# Side-chain changes in a minibinder against an ArsR family regulator

The target is an ArsR family transcriptional regulator from Euryarchaeota.

Target sequence: MDKEESLKIRQEWLEKIKKEGKLKDSAKDNRIILTALQNPARREMIKFIGISNKKSLEEVKERFKPDLIQAELNLNILEKALFIKKVEEDGVVFYTITPFGEAYL

Starting binder sequence: MKTIDEIAEVKAKVKKGPTEEDEFQFMQLVFKAYYEIDEEKAAAGSKPELKEVARNLQQVNELIPSFLQTLEDFAN

A model of the two together, with the target as the first chain:
Amino acid sequence: MDKEESLKIRQEWLEKIKKEGKLKDSAKDNRIILTALQNPARREMIKFIGISNKKSLEEVKERFKPDLIQAELNLNILEKALFIKKVEEDGVVFYTITPFGEAYL
Amino acid sequence: MKTIDEIAEVKAKVKKGPTEEDEFQFMQLVFKAYYEIDEEKAAAGSKPELKEVARNLQQVNELIPSFLQTLEDFAN
Repeated sequence: MDKEESLKIRQEWLEKIKKEGKLKDSAKDNRIILTALQNPARREMIKFIGISNKKSLEEVKERFKPDLIQAELNLNILEKALFIKKVEEDGVVFYTITPFGEAYL
Repeated sequence: MKTIDEIAEVKAKVKKGPTEEDEFQFMQLVFKAYYEIDEEKAAAGSKPELKEVARNLQQVNELIPSFLQTLEDFAN
């Protein structure tokens, strides 16, 4: 995917997210997003989920043992910062990479 | 590291009034910087190389609070 196509996809997604009210306050949103990346474990989670662009909660917990509690906290932080998205299929929780997470990769 | 210089340039630009484009550009450069730092760390095989990685990381981490303060100043 070339640079201009990637930018277009990301911009369209940002407009959708703004319409949904998930990006409301430039200063607060930037703080959440930028501080989410300061933790190296969170950066590794983005990379791990990005390998197949779909990882279950159990797969993430297994990869990031022994810090199970921290893994769940980091997943919540990444979701709030819009790097990943939670999807539930047949009662199983999965995580996928958003265009924000893809831009990091 | 070139990406750190680019971050500093955008930070200087936004002191005059940040635009949405400036905020997005800053964010993208920070993403790129962390990715490059993580790759440099993985490739580092010597103590001087690890010290350079730590210096680059410190520089990026210092630029973020300054940028966020500027955004808050203009929001109020």

All structures and binding outcomes here are computed predictions, not measurements.

## The contact faces of helices 2 and 3

Trial 1 makes V30K in the starting design, the first baseline. Its predicted effect is to weaken binding greatly. Val30, on binder helix 2, rests against target Leu34, whereas the lysine variant has no reliable bound position. Burying a charge against leucine is probably too costly.

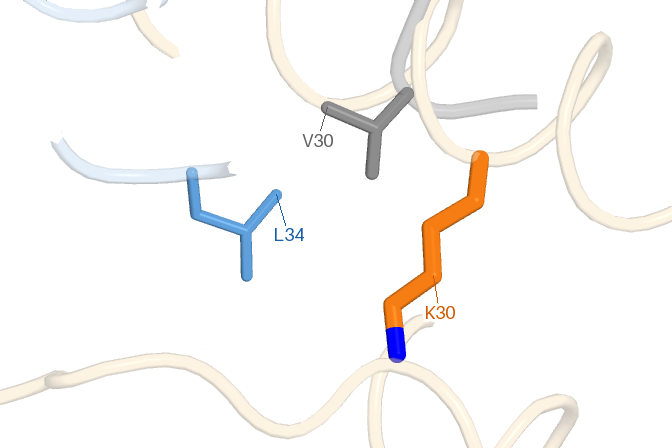
V30K beside target Leu34, with the old side chain gray, the new one orange and target residues blue. These views use one predicted model apiece and draw its polar contacts as dashes; only those that persist from model to model count as bonds in the text.

Trial 2 tests E23Q+I64Y, and the bottom line is much poorer predicted binding. In the baseline, binder Glu23 hydrogen-bonds to target Ser26 and Asn30, while Ile64 on helix 3 meets target Leu34 and Gln38. The variant cannot be placed confidently, and either the lost charge or the bulky ring could be responsible.

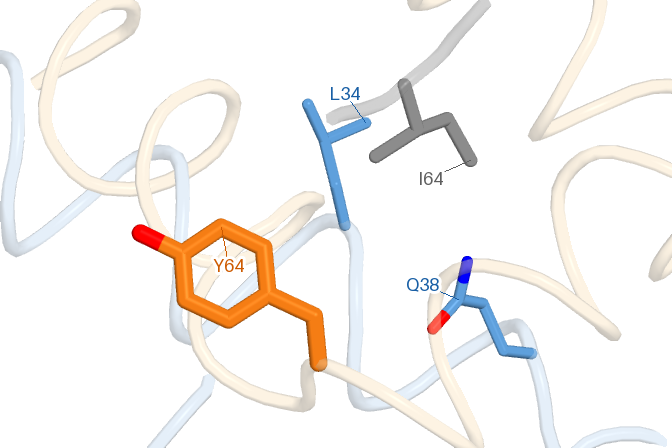
I64Y overlaid on the baseline pose, with target Leu34 and Gln38.

For trial 3, Y35F+F67R, the computed verdict is a large loss. Binder Tyr35 lies against target Lys47 and Tyr104, and binder Phe67 against target Leu34, but no dependable complex emerges once both are replaced. Arginine beside leucine is a plausible cause, although the missing hydroxyl may also matter.

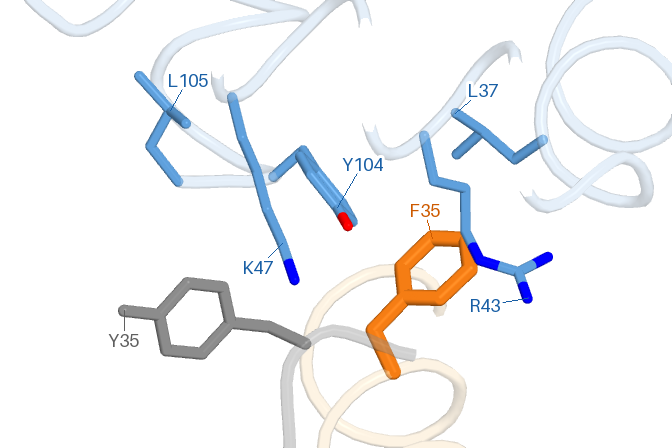
Y35F with target residues including Lys47 and Tyr104.

With I64M installed in trial 4, the binder is predicted to be far inferior. Its placement becomes uncertain even though methionine is also hydrophobic. The compact, branched isoleucine may fit target Leu34 and Gln38 better than a longer side chain, which would also be consistent with trial 2.

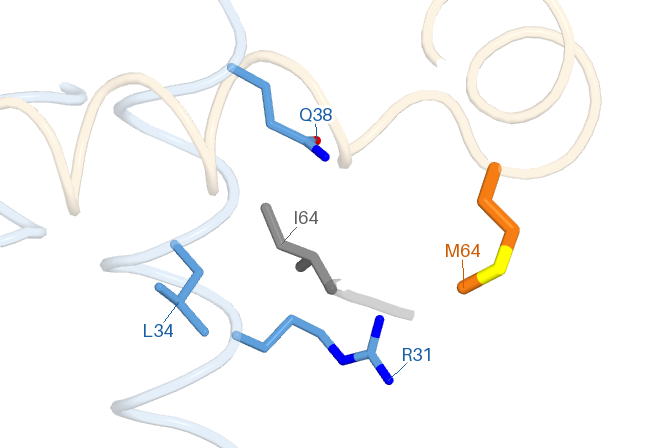
I64M overlaid on the baseline pose, with target Arg31, Leu34 and Gln38.

In trial 5, the expectation is that Q28V weakens binding sharply. Gln28 on binder helix 2 lies along target Arg10, and the valine variant finds no convincing fit. Valine may be too short to reach the target here, and it is also a poorer helix former.

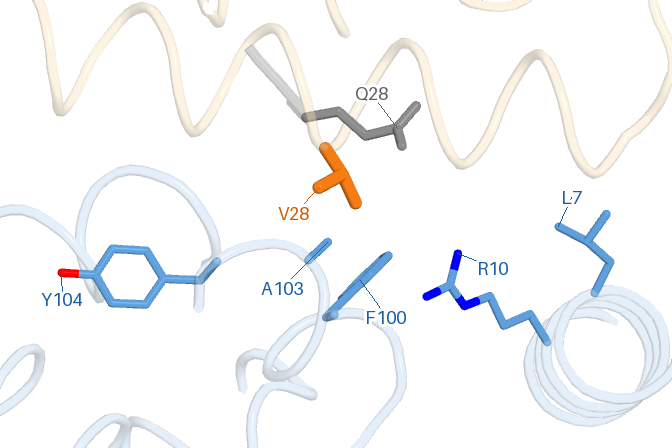
Q28V with target residues including Arg10 and Tyr104.

Trial 6, L71I, is roughly neutral for predicted binding. Leu71 on binder helix 3 touches target Ala27 and Asn30. Isoleucine keeps only Ala27, and binder Phe67 loses its contact with target Leu34. A similar hydrophobic residue seems tolerable despite these losses, but the baseline keeps leucine.

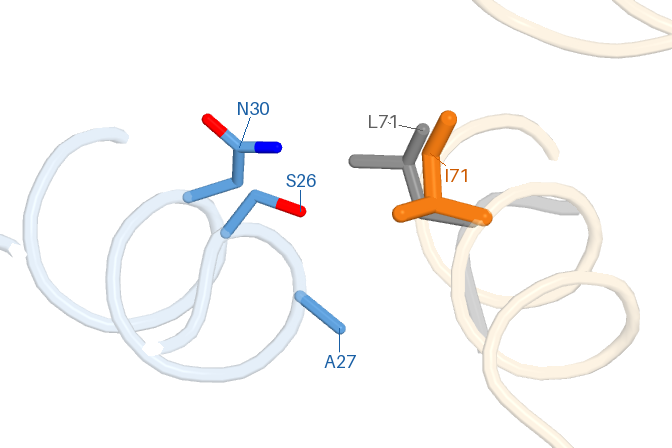
L71I with target Ser26, Ala27 and Asn30.

## Helix 2 and the target surface around Arg43

What D38N does in trial 7 is weaken predicted binding severely. Binder Asp38 forms salt bridges with target Arg43 and Lys47 and a hydrogen bond with target Tyr104. With asparagine, the binding arrangement is unresolved. Because the two side chains are nearly the same size, the negative charge is probably what matters.

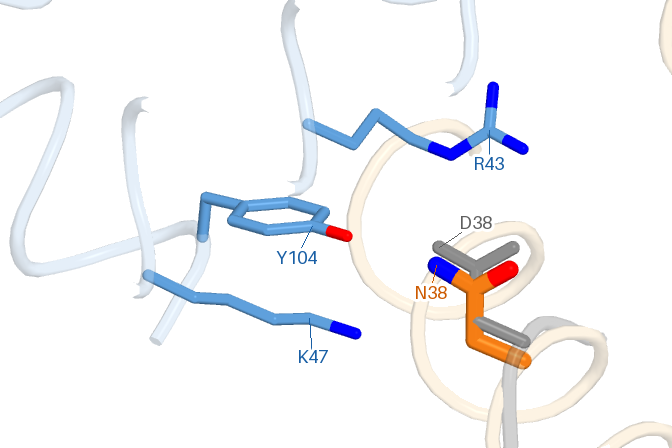
D38N overlaid on the baseline pose, with target Arg43, Lys47 and Tyr104.

Trial 8, Y34V+D38W, comes down to much poorer predicted binding. Binder Tyr34 covers target Leu37, Gln38 and Arg43 in the baseline, while the variant has no trustworthy pose. Losing the acid of binder Asp38 could be enough, as trial 7 suggests, so valine cannot be judged separately.

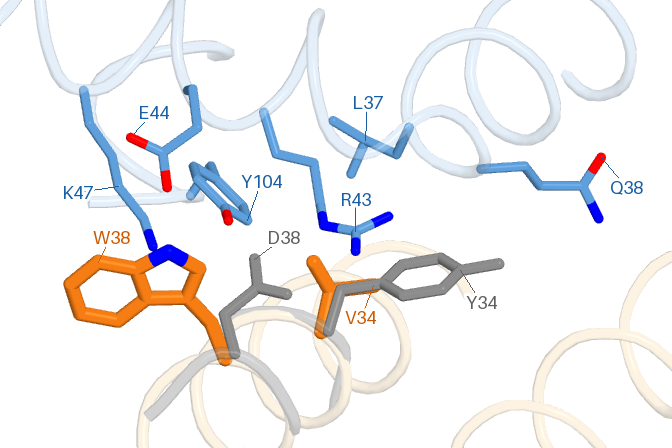
Y34V+D38W overlaid on the baseline pose, near target Leu37, Gln38, Arg43 and Lys47.

For trial 9, M27S+Y34L, the computed verdict is a gain. Binder Met27 contacts target Ile33, Leu34 and Phe100, whereas serine only grazes that leucine. At binder position 34, leucine keeps target Leu37 and Arg43 but releases Gln38, which now hydrogen-bonds to binder Asn61. Binder Gln28 gains a hydrogen bond to target Arg10, and binder Phe24 reaches target Gln11.

Smaller side chains may let their neighbors settle more closely, though neither change can be credited alone. Both enter the new baseline.

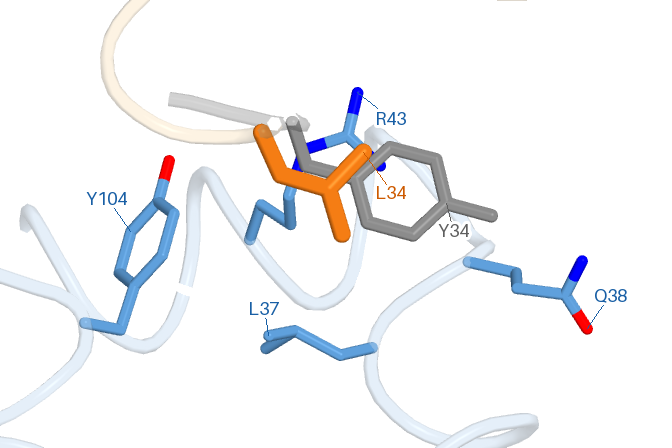
Y34L with target Leu37, Gln38, Arg43 and Tyr104.

## The ends of the interface

With A75H installed in trial 10, the binder is predicted to be inferior. Ala75, near the end of binder helix 3, has no lasting target contact, and histidine merely brushes target Ser26. These contacts do not explain the loss.

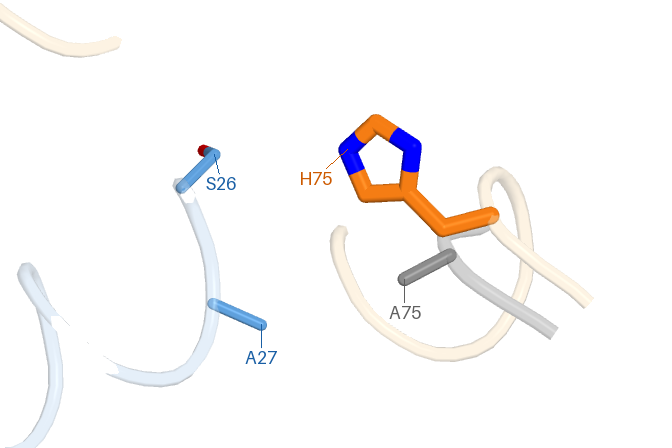
A75H with target Ser26 and Ala27.

In trial 11, D38Q is expected to weaken binding. The binder adopts a different pose, in which Gln38 lies against target Glu102 and the aspartate's links to target Arg43, Lys47 and Tyr104 are gone. Again, a neutral amide seems a poor substitute for an acid facing two basic residues.

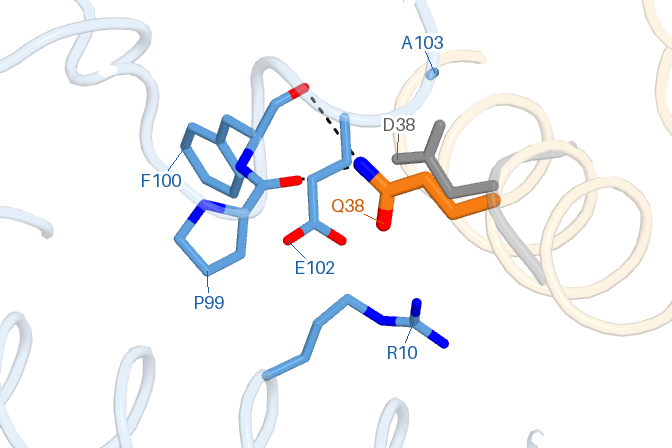
D38Q with the baseline binder overlaid on the new pose, near target Phe100, Glu102 and Ala103.

## The surface around target Leu34

Trial 12, F31Y+L68Y, is strongly unfavorable for predicted binding. Binder Phe31 sits among target Ile33, Leu37, Phe83 and Ala103, and binder Leu68 meets target Asn30, Arg31 and Leu34. The variant yields no well-defined complex. A hydroxyl in a nonpolar pocket, crowding at binder position 68, or both could account for this.

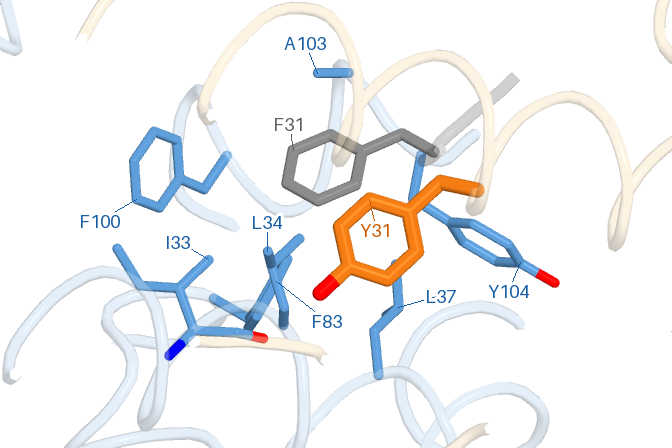
F31Y overlaid on the baseline pose, near target Ile33, Leu37, Phe83 and Ala103.

What F26L does in trial 13 is weaken predicted binding greatly. Phe26 on binder helix 2 leans on target Leu34, and without the ring the binder cannot be positioned reliably. Hydrophobicity alone appears insufficient, perhaps because leucine lacks the ring's reach and breadth.

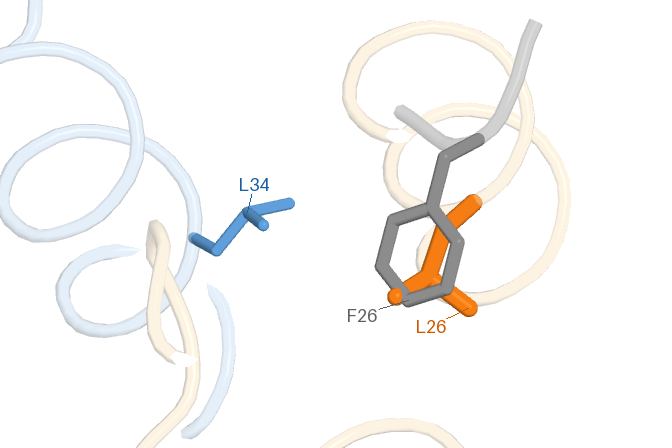
F26L overlaid on the baseline pose, with target Leu34.

The bottom line on trial 14, L68A+E72W, is far poorer predicted binding. Both binder positions face target Arg31, Leu68 through packing and Glu72 through a salt bridge. The changes trim the first side chain and remove the charge of the second, leaving no credible pose. Their separate costs are unknown.

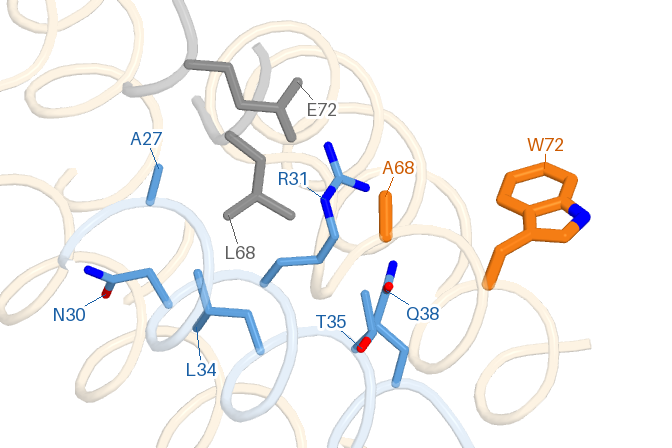
L68A+E72W overlaid on the baseline pose, near target Asn30, Arg31 and Leu34.

For trial 15, L34W on the binder, the computed verdict is about neutral. Tryptophan keeps target Leu37 and Arg43 and adds target Leu34 and Gln38. However, binder Asp38 loses its salt bridge to target Lys47, and binder Asn61 trades its hydrogen bond with target Gln38 for simple packing. Gains and losses may cancel, and the baseline keeps leucine.

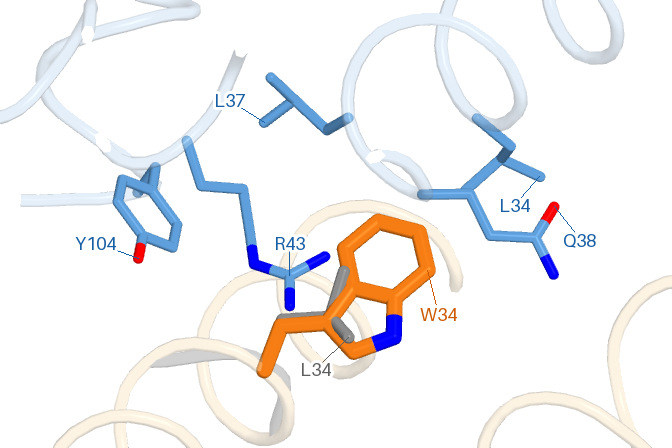
Binder L34W with target Leu34, Leu37, Gln38 and Arg43.

## The edge near target Ser26 and Asn30

With E23D+E72G installed in trial 16, the binder is predicted to be much inferior. No clear bound arrangement remains. Aspartate keeps the charge of binder Glu23 but may fall short of target Ser26 and Asn30. Glycine cannot form the salt bridge to target Arg31 and may loosen helix 3. Either change could dominate.

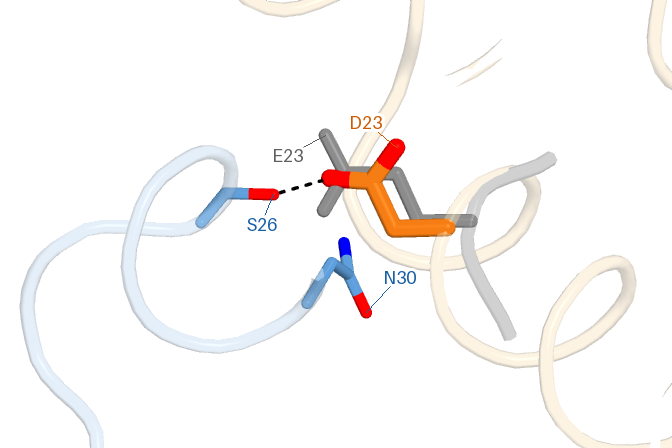
E23D with target Ser26 and Asn30.

In trial 17, the expectation is that L71P weakens binding drastically. Binder Leu71 rests on target Ala27 and Asn30, while the proline variant has no settled placement. Since isoleucine is tolerated here, the likely problem is the backbone: proline lacks the amide hydrogen that helical hydrogen bonding requires.

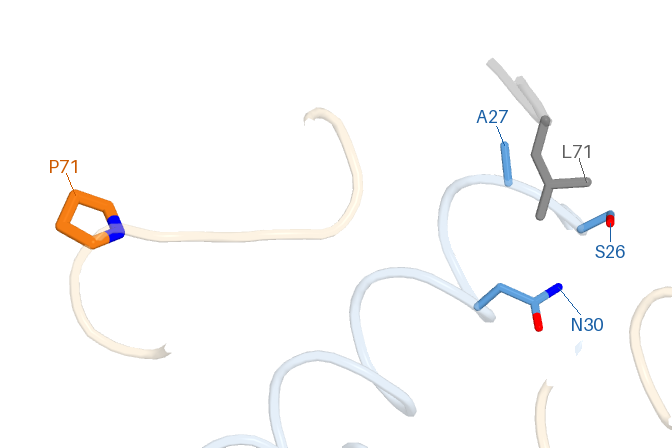
L71P overlaid on the baseline pose, with target Ser26, Ala27 and Asn30.

## Helix 2 opposite target Tyr104 and Lys47

Trial 18, Q28R, is strongly favorable for predicted binding. Binder Gln28 hydrogen-bonds to target Arg10, but arginine instead lies against target Tyr104, and the pose shifts. Binder Glu21 gains a salt bridge with target Arg10, while binder Phe24 leaves target Leu7, Gln11 and Leu14 for Ala103 and Tyr104.

Arginine's long chain and flat, charged tip suit an aromatic partner in a way valine cannot, though the benefit may come from the whole rearrangement. Q28R joins the baseline.

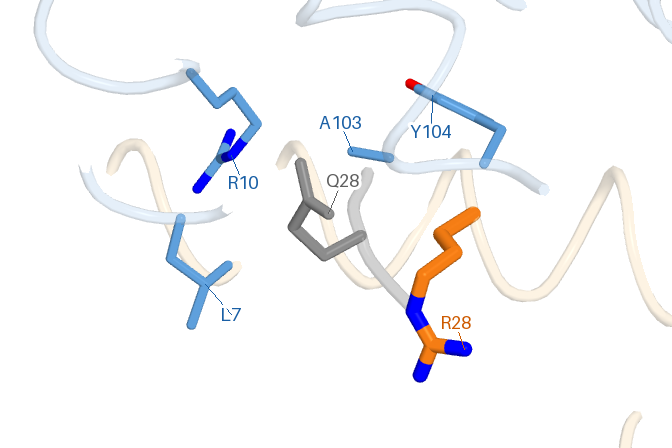
Q28R with target Leu7, Arg10, Ala103 and Tyr104.

What Y35S does in trial 19 is strengthen predicted binding. Binder Tyr35 simply rests against target Lys47, whereas serine hydrogen-bonds to it. A small polar side chain may suit this charged neighbor better than a bulky ring. The change is kept.

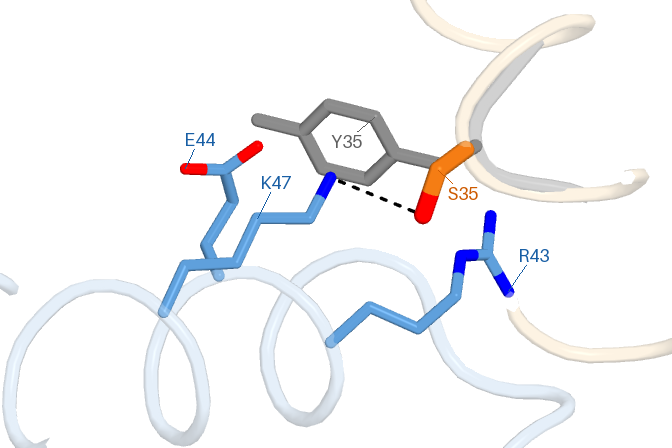
Y35S with target Arg43, Glu44 and Lys47.

## The interface as a whole

The best design in the series carries M27S+Q28R+Y34L+Y35S and is predicted to bind far better than the start.

Final binder sequence: MKTIDEIAEVKAKVKKGPTEEDEFQFSRLVFKALSEIDEEKAAAGSKPELKEVARNLQQVNELIPSFLQTLEDFAN

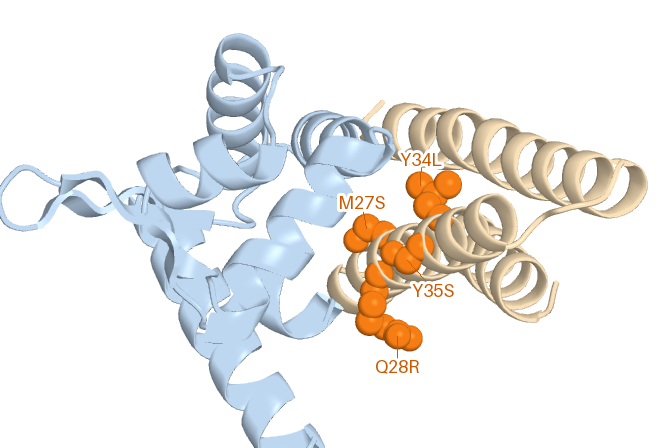
The final complex, with the target pale blue, the binder pale orange and side chains that differ from the start as orange spheres.

The predictions favor a hydrophobic center, with binder Phe26, Val30, Ile64, Phe67 and Leu68 gathered around target Leu34. Nearby, binder Phe31 now reaches target Leu37, Ile46, Tyr104 and Leu105. Shape appears to matter, since even F26L and I64M carry large predicted costs.

Around that center, they favor acids opposite the target's basic residues: binder Asp38 with target Arg43, and binder Glu20, Glu21 and Glu72 with target Lys18, Arg10 and Arg31, respectively. Binder Glu23 supplies hydrogen bonds to target Ser26 and Asn30. Of these acids, only Asp38 is tested by single changes.

Along helix 2, the predictions prefer arginine at position 28 against target Tyr104, serine at 35 beside target Lys47, and the pairing of serine at 27 with leucine at 34, where extra bulk brings no advantage. They argue against putting charge in the hydrophobic center, neutralizing binder Asp38, or placing valine at binder position 28, proline at 71 or histidine at 75.